# Minibinder substitutions at the surface of an AraC-type regulator

The target is a transcriptional regulator from Alphaproteobacteria containing an amidase domain and an AraC-type DNA-binding HTH domain.

Target sequence: MPMDETGWSALHDHGKDCSQAPASRVRGNASNARCADFVHLVRDRHSGIEAVTAQFHGHAYDMHSHDEWLVGVTHAGVQDFFCRGQRRQSTAGRVILIEPGERHDGQAVHEKGFRYSMLYLPQSWLREEMGGWDADIGFRQTLADDRQLGEAIAAACRAIISAAPRLAADAARDRVVEQLRQHLGRGARPAPAVISPVAERAMDYIQAHYDEPFSLEDLAHAAGATDRFQLSRTFRRRFGTSPHACLVEVRLTKARAMLRSAVPPAEAAFASGFADQSHLGRWFRRAYGLTPAAYRLGCTNVPDGEVTVE

Starting minibinder sequence: MRDVWEYIQRTLADLDRGELTDSQRRLLGVEDPSEYGDSELAERMYERFEEMSDDELREFLERN

The two are predicted to dock like this:
Amino acid sequence: MPMDETGWSALHDHGKDCSQAPASRVRGNASNARCADFVHLVRDRHSGIEAVTAQFHGHAYDMHSHDEWLVGVTHAGVQDFFCRGQRRQSTAGRVILIEPGERHDGQAVHEKGFRYSMLYLPQSWLREEMGGWDADIGFRQTLADDRQLGEAIAAACRAIISAAPRLAADAARDRVVEQLRQHLGRGARPAPAVISPVAERAMDYIQAHYDEPFSLEDLAHAAGATDRFQLSRTFRRRFGTSPHACLVEVRLTKARAMLRSAVPPAEAAFASGFADQSHLGRWFRRAYGLTPAAYRLGCTNVPDGEVTVE
Amino acid sequence: MRDVWEYIQRTLADLDRGELTDSQRRLLGVEDPSEYGDSELAERMYERFEEMSDDELREFLERN
């Protein structure tokens, strides 16, 4: 079982050597040899938009969230994902819409896999492009039949990935914004009705101390929980996930931001609270579909051999 | 072992190397851990730790 990247087995046939894509391998997808899984990501430095094209034949993404608006189109196969308490299946031409902070995963339904394009739209950028809005604006649904929007998403992804001239890239982006307006609305996902001071304090502690070692007992004490059982129950009820999963997600978010700023993966791992680069790489790949090094390259557009400054 | 979260990370690393201990296999409680995603395994282990009493958890971590 040969490994293309840091020990993944049986990773490949020749067709998987995609010069255009940062190659990543997830443990469950170790070397699908022919039409290999890939994630190719390029960040447009002007807008901060990340454009992704990707293909998977099995598991693609562990449950995770992003700080960006995610708008995507499925090109081929069946893209299965969980969001808003339901599993959904997107087929060719269908559009996926996920709000900042919404937890979701991704996988293939059958062995033919799926291929898709996705835009990760920064919150401040989209708000400005829309002329501002109320805090409650979100997507009405996570899956839509909108061919014009799907085509606009694909065109914008191509423009960013191919480094199209500024005018063409701007026009493609503007079409996405125009077509997206009808999918935005009020009350897309309501805040939980449950008030939990323990859960809120635990979240605050995680956000403040994510890069430090602390125990479950430390967290329970800082949150004012009577015990770790109360902490876990109220945290899951309030946030929909365990404190452990939340800590990992916070650490990943911080590492991602550092990588966008060209921080080397080993430094990003330690600064975000992971034990080492391998620890970061495992979680990062399962969440985002590519390695920290590949993400850094796609965001900074600097080849490995040319980066000599932080 | 001094911390639940460190134990989870060590278990996932040991799984990648094919080096799970008997205690780790019992904690996971599945026939073939390689069929699961890391997030699923981490949550499964966390839930099992939630089921332990404080004394049981302390003894488990000290022993392992």
């Amino acid at each position: 079982m040969p490994m293309d990247e840091t020990g993944w087995s049986a990773l490949h046939d020749h067709g998987k050597d995609c010069s255009q894509a940062p190659a990543s391998r997830v443990r469950g997808n170790a070397s699908n040899a022919r039409c290999a899984d890939f994630v190719h990501l390029v960040r447009d430095r002007h807008s901060g938009i990340e454009a992704v094209t990707a293909q998977f034949h099995g598991h693609a993404y562990d449950m995770h969230s992003h700080d960006e608006w995610l708008v995507g189109v499925t090109h081929a196969g069946v893209q299965d994902f969980f969001c808003r308490g339901q599993r959904r299946q997107s087929t060719a031409g269908r559009v996926i819409l996920i709000e900042p902070g919404e937890r979701h995963d991704g996988q293939a339904v059958h062995e033919k896999g799926f291929r898709y394009s996705m835009l990760y739209l920064p919150q401040s950028w989209l708000r400005e492009e829309m002329g501002g809005w109320d805090a409650d604006i979100g997507f009405r649904q996570t899956l839509a039949d909108d061919r014009q929007l799907g085509e606009a998403i694909a065109a914008a992804c191509r423009a960013i990935i191919s480094a199209a001239p500024r005018l063409a890239a701007d026009a493609a982006r503007d079409r996405v914004v125009e077509q997206l307006r009808q999918h935005l609305g009020r009350g897309a996902r309501p805040a939980p009705a449950v008030i939990s001071p323990v859960a809120e304090r635990a979240m605050d502690y995680i956000q403040a101390h994510y890069d430090e070692p602390f125990s479950l007992e430390d967290l329970a004490h800082a949150a004012g929980a009577t015990d770790r059982f109360q902490l876990s129950r109220t945290f899951r009820r309030r946030f929909g996930t365990s404190p452990h999963a939340c800590l990992v997600e916070v650490r990943l978010t911080k590492a991602r931001a550092m990588l966008r700023s060209a921080v080397p993966p080993a430094e990003a791992a330690f600064a975000s609270g992971f034990a080492d680069q391998s620890h970061l790489g495992r979680w990062f790949r399962r969440a985002y579909g590519l390695t920290p090094a590949a993400y850094r390259l796609g965001c900074t557009n600097v080849p490995d051999g040319e980066v000599t400054v932080e | 072992m001094r911390d639940v979260w460190e134990y989870i990370q060590r278990t996932l690393a040991d799984l990648d190397r094919g080096e799970l201990t008997d205690s780790q296999r019992r904690l996971l409680g599945v026939e073939d851990p390689s069929e699961y995603g890391d997030s699923e395994l981490a949550e499964r282990m966390y839930e099992r730790f939630e089921e332990m009493s404080d004394d049981e958890l302390r003894e488990f971590l000290e022993r392992n």

All structures and outcomes here are computed predictions, with no affinity measurements behind them.

## Helices 1 and 3 of the binder

What does Ser39→Thr do in helix 3? The starting design, which is the first parent, has no reliable placement on the target, so Ser39 has no contacts to describe. The predicted effect is neutral. The variant cannot be placed with confidence either, and the parent stays.

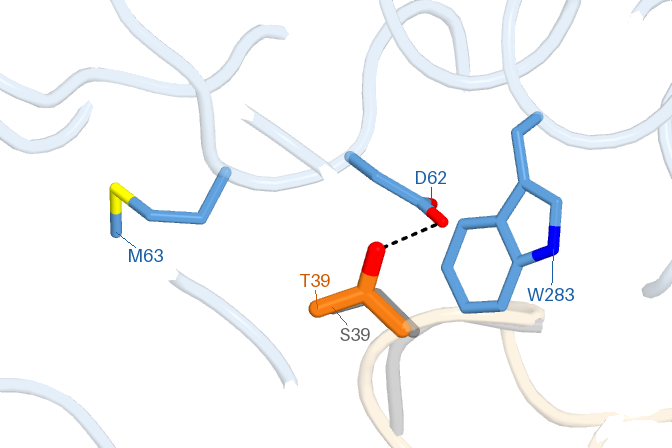
Ser39→Thr, with the old side chain in gray, the new one in orange, and target residues Asp62, Met63 and Trp283 in blue. In every panel, a dashed line is a polar contact in that particular model; the text goes by what most predictions agree on, which may be fewer bonds.

What about Gln9→Asp, in helix 1? Gln9 likewise has no dependable contacts. The variant outperforms the parent in silico and takes its place. The binder now has a defined position, with Asp9 hydrogen-bonding to the target's His279 and resting against it. A negative charge probably suits this patch, which also holds the target's Arg282.

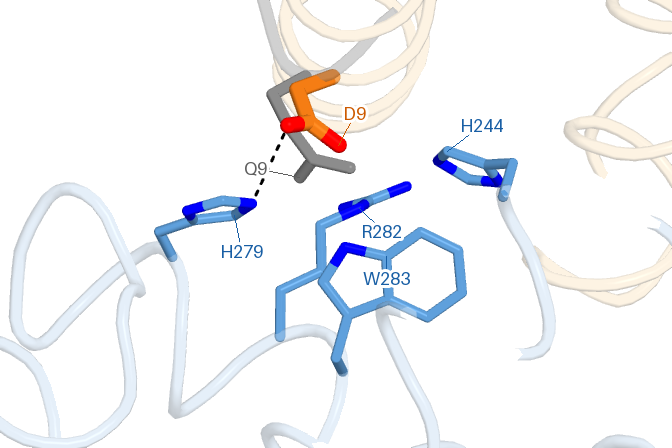
Gln9→Asp beside the target's His244, His279, Arg282 and Trp283.

How does Ser39→Asn compare? In the new parent, Ser39 touches the target's Asp62 and shares a backbone hydrogen bond with it. The predicted effect is negative. Asn39 keeps both interactions and reaches the target's Met63, while the binder's Asp16 meets the target's Arg282. These added contacts do not explain the decline.

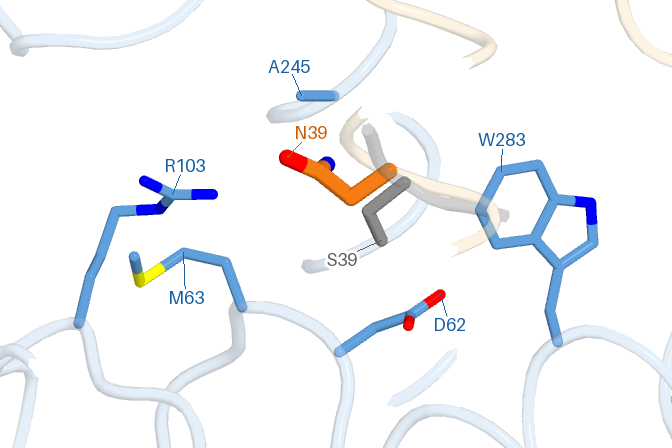
Ser39→Asn with the target's Asp62, Met63 and Arg103.

What follows from Glu43→Val? In helix 3, Glu43 forms a salt bridge with the target's Arg236 and a hydrogen bond with its Ser242. This variant underperforms in silico by a wide margin and can no longer be placed reliably. Valine can make neither side-chain interaction, and its branching close to the backbone is unfavorable in helices; either may contribute.

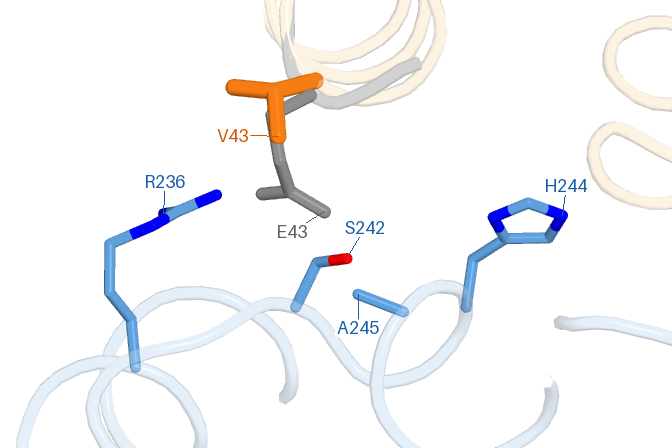
Glu43→Val near the target's Arg236, Ser242 and His244.

And Ala42→Glu, one residue earlier? The methyl group of Ala42 lies against the target's Trp283. The substitution has a negative predicted effect. Glu42 hydrogen-bonds to the target's Ser242 and His244, but the binder shifts. It makes new contacts with the target's Arg27, Phe229 and His244, while its Ser39 leaves Asp62 and its Asp9 stops packing against His279. The longer, charged side chain seems to fit only by displacing the binder.

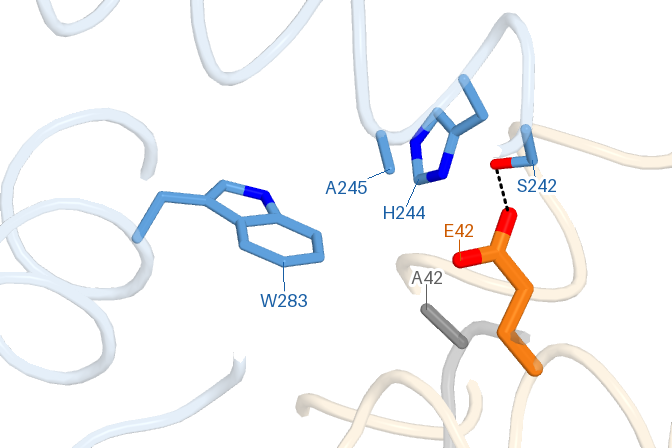
Ala42→Glu among the target's Ser242, His244, Ala245 and Trp283.

## The target surface from Leu216 to Trp283

What happens with Trp5→Phe? Trp5, in helix 1, nestles among the target's Phe214, Ser215, Leu216, Pro243 and His244, and hydrogen-bonds to the backbone of Phe214. The predicted effect is strongly positive, and this variant becomes the parent. Phe5 gives up the hydrogen bond but keeps those neighbors and adds Leu247. Elsewhere, the binder's Asp9 gains a hydrogen bond to the target's His244, and its Tyr46 settles against the target's Ser232. The smaller, nonpolar ring probably fits this largely hydrophobic pocket better.

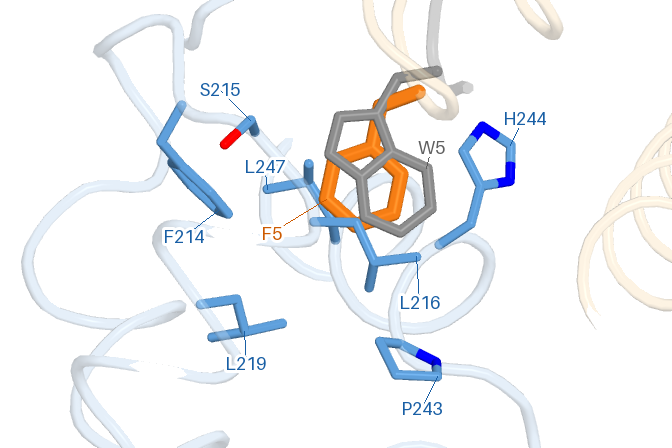
Trp5→Phe surrounded by the target's Phe214, Leu216, Pro243, His244 and Leu247.

How does Ala42→Tyr fare? In this parent, Ala42 only grazes the target's His244 and Trp283. In silico, the variant underperforms badly, and no trustworthy bound arrangement emerges. Together with the glutamate result, this suggests that helix 3 passes too close to the target here for a large side chain. Light contact need not mean spare room.

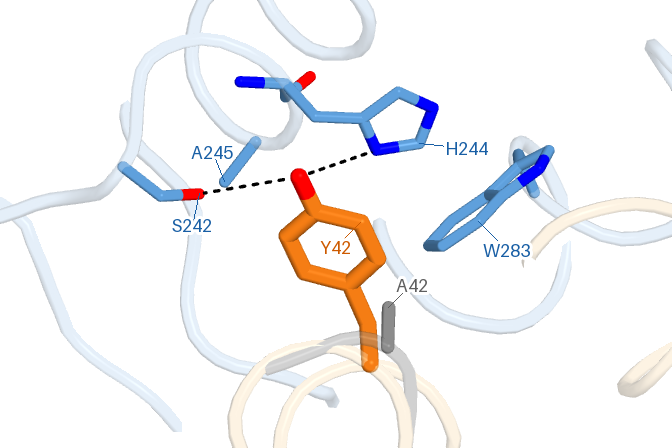
Ala42→Tyr next to the target's Ser242, His244, Ala245 and Trp283.

What does an extra methylene do in Asp9→Glu? Asp9 hydrogen-bonds to the target's His244 and leans on its His279. The variant outperforms the parent in silico and is carried forward. Glu9 hydrogen-bonds to the target's His244, His279 and Trp283, packs against His279 and Trp283, and forms a salt bridge with Arg282. The charge is unchanged, so the gain likely comes from reach: the carboxylate now extends to partners that aspartate misses.

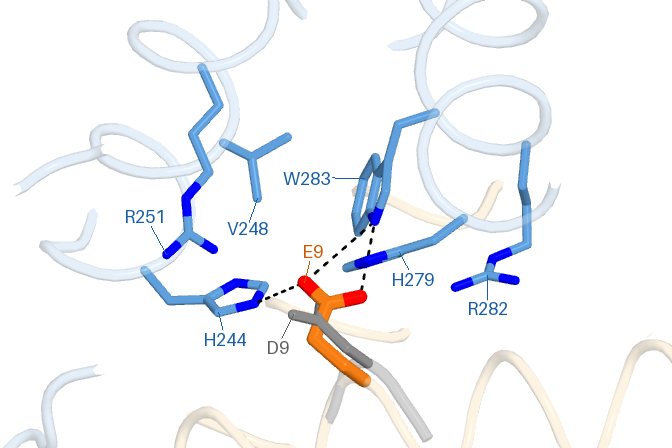
Asp9→Glu with the target's His244, His279, Arg282 and Trp283.

What comes of Leu12→Phe, a turn further along helix 1? Leu12 rests on the target's Trp283. The predicted effect is large and negative. Phe12 still touches Trp283 and adds a backbone hydrogen bond with the target's Arg282, and the binder's Phe5, Leu15 and Glu43 gain packing contacts. However, Glu9 loses both its salt bridge to Arg282 and its packing against Trp283. The bulkier ring may disturb interactions worth more than those it brings.

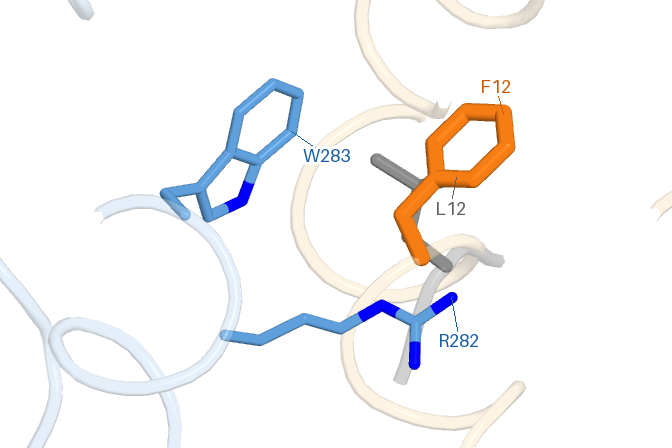
Leu12→Phe beside the target's Arg282 and Trp283.

How does the design respond to Phe5→Ile? The parent's Phe5 contacts the target's Phe214, Ser215, Leu216, His244 and Leu247. This variant underperforms sharply in silico. Ile5 retains only Leu247, and a new contact between the binder's Asp16 and the target's Arg282 does not make up the difference. Hydrophobicity alone appears insufficient: the pocket probably needs the length and flat face of a ring.

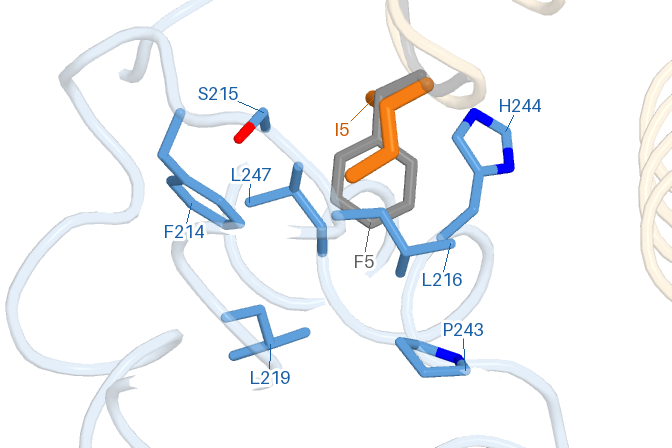
Phe5→Ile among the target's Phe214, Ser215, Leu216, His244 and Leu247.

## Polar contacts at the target's Asp62 and Arg282

What does Ser39→Thr do in a parent carrying Phe5 and Glu9? Ser39 still lies against the target's Asp62, with a backbone hydrogen bond between them. The predicted effect is about neutral, so serine stays. Thr39 preserves these contacts and adds a hydrogen bond to Asp62, while the binder's Glu43 loses its salt bridge with the target's Arg236. Gain and loss may cancel, which also suggests that this bridge alone does not account for the Glu43→Val result.

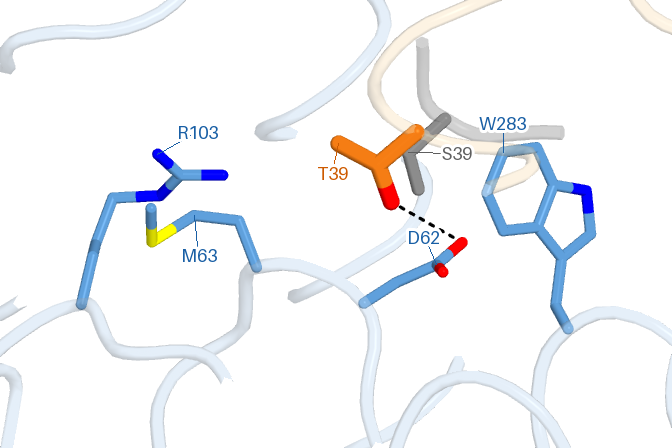
Ser39→Thr near the target's Asp62, Met63, Arg103 and Trp283.

What if Glu9→Gln swaps the acid for an amide? Glu9 engages the target's His244, His279, Arg282 and Trp283. The variant underperforms the parent in silico. Gln9 keeps only the hydrogen bond and packing with His279, and the binder shifts, its Asp16 now touching Arg282. Since glutamine is about as long as glutamate, the likely cause is the missing charge, consistent with the earlier gain from Gln9→Asp.

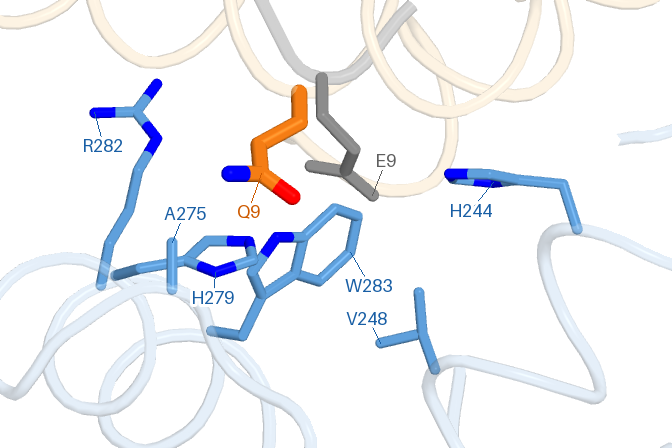
Glu9→Gln alongside the target's His244, His279, Arg282 and Trp283.

## Binder helices 3 and 4

Where does Arg48→Gly lead? Arg48, in helix 3, has no lasting contact with the target. In silico the variant is roughly level with the parent, which is retained. Gly48 makes no stable contact either. The position appears to lie outside the interface, and glycine's tendency to loosen helices carries no evident cost here.

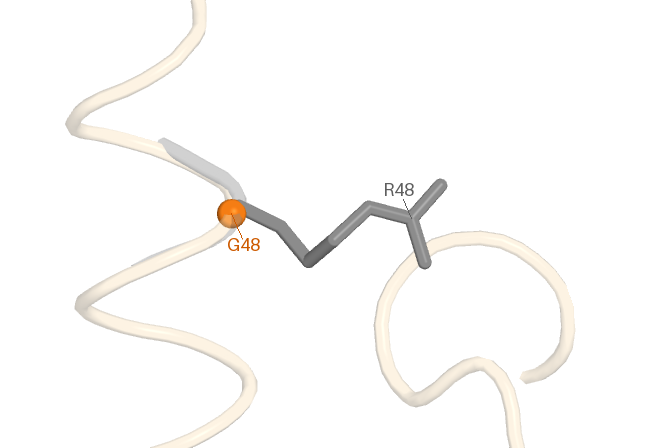
Arg48→Gly, with no target residue close enough to be drawn.

What changes with Tyr46→Trp? Tyr46 lies across the target's Leu216, Ser232, Ser242, Pro243 and His244, and hydrogen-bonds to Ser232. The predicted effect is negligible, and tyrosine remains. Trp46 no longer packs against Ser232 but still hydrogen-bonds to it and covers the other residues. Either large aromatic side chain with a polar group seems able to serve this surface.

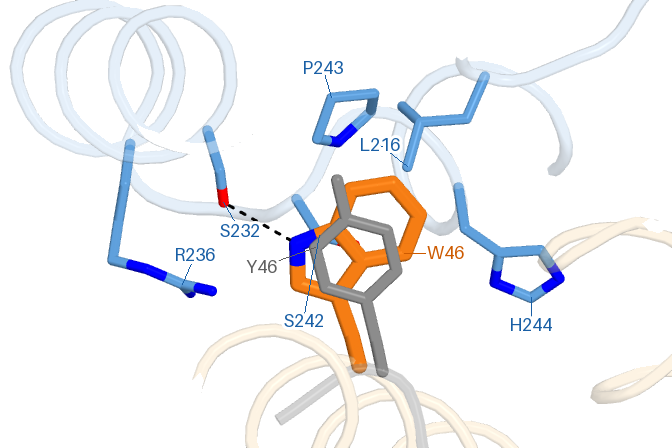
Tyr46→Trp with the target's Leu216, Ser232, Ser242, Pro243 and His244.

How about Asp54→Glu, in helix 4? Asp54 forms a salt bridge with the target's Arg228. The variant performs much like the parent in silico and is not adopted. Glu54 keeps the bridge and adds packing against the target's Arg228 and Phe229, but the binder's Asp38 loses its salt bridge with the target's Arg286. The local gain may be offset by that loss.

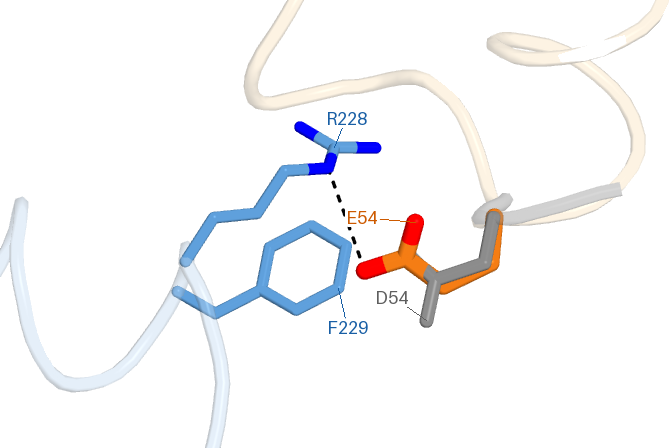
Asp54→Glu beside the target's Arg228 and Phe229.

What is the effect of Tyr46→Gly? The parent's Tyr46 hydrogen-bonds to the target's Ser232 and spans the patch around Leu216 and Pro243. The predicted effect is strongly negative. Gly46 holds no persistent contact with the target. Because tryptophan is tolerated here, loss of the broad aromatic surface is the likeliest cause, though a more flexible helix could add to it.

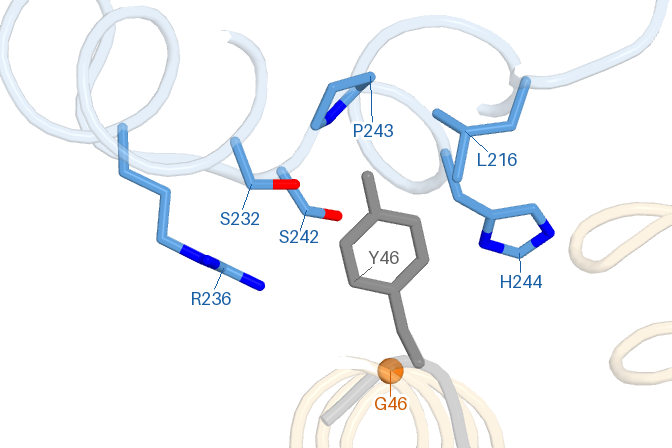
Tyr46→Gly facing the target's Leu216, Ser232, Ser242, Pro243 and His244.

## The interface as a whole

The best design carries Trp5→Phe + Gln9→Glu, the latter reached by way of aspartate. It far outperforms the starting design in silico, and its interface is predicted with confidence.

Its sequence: MRDVFEYIERTLADLDRGELTDSQRRLLGVEDPSEYGDSELAERMYERFEEMSDDELREFLERN

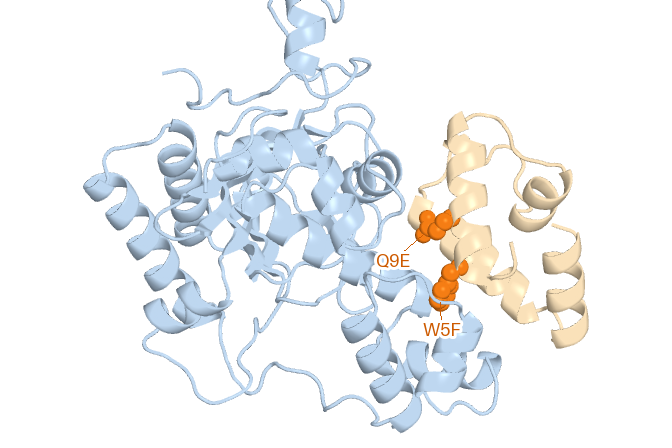
The whole final complex, with the target in pale blue, the binder in pale orange and the side chains that differ from the start as orange spheres.

What does this target want from a binder? On helix 1, the predictions favor phenylalanine at position 5, in the pocket lined by the target's Phe214, Leu216 and Leu247. At position 9 they favor an acid, preferably glutamate, which reaches the target's His244, His279, Arg282 and Trp283.

On helix 3, they favor tyrosine or tryptophan at 46, a small residue such as alanine at 42, glutamate over valine at 43, and serine or threonine at 39. The binder's Asp38, Glu50 and Asp54 also pair with target arginines in the model, although the need for those charges is untested.

The predictions argue against long or bulky side chains at 42, phenylalanine in place of Leu12, isoleucine at 5, asparagine at 39 and glycine at 46. Extra contacts alone are a poor guide: the favored designs keep the aromatic packing at 5 and 46 together with the polar network around Glu9.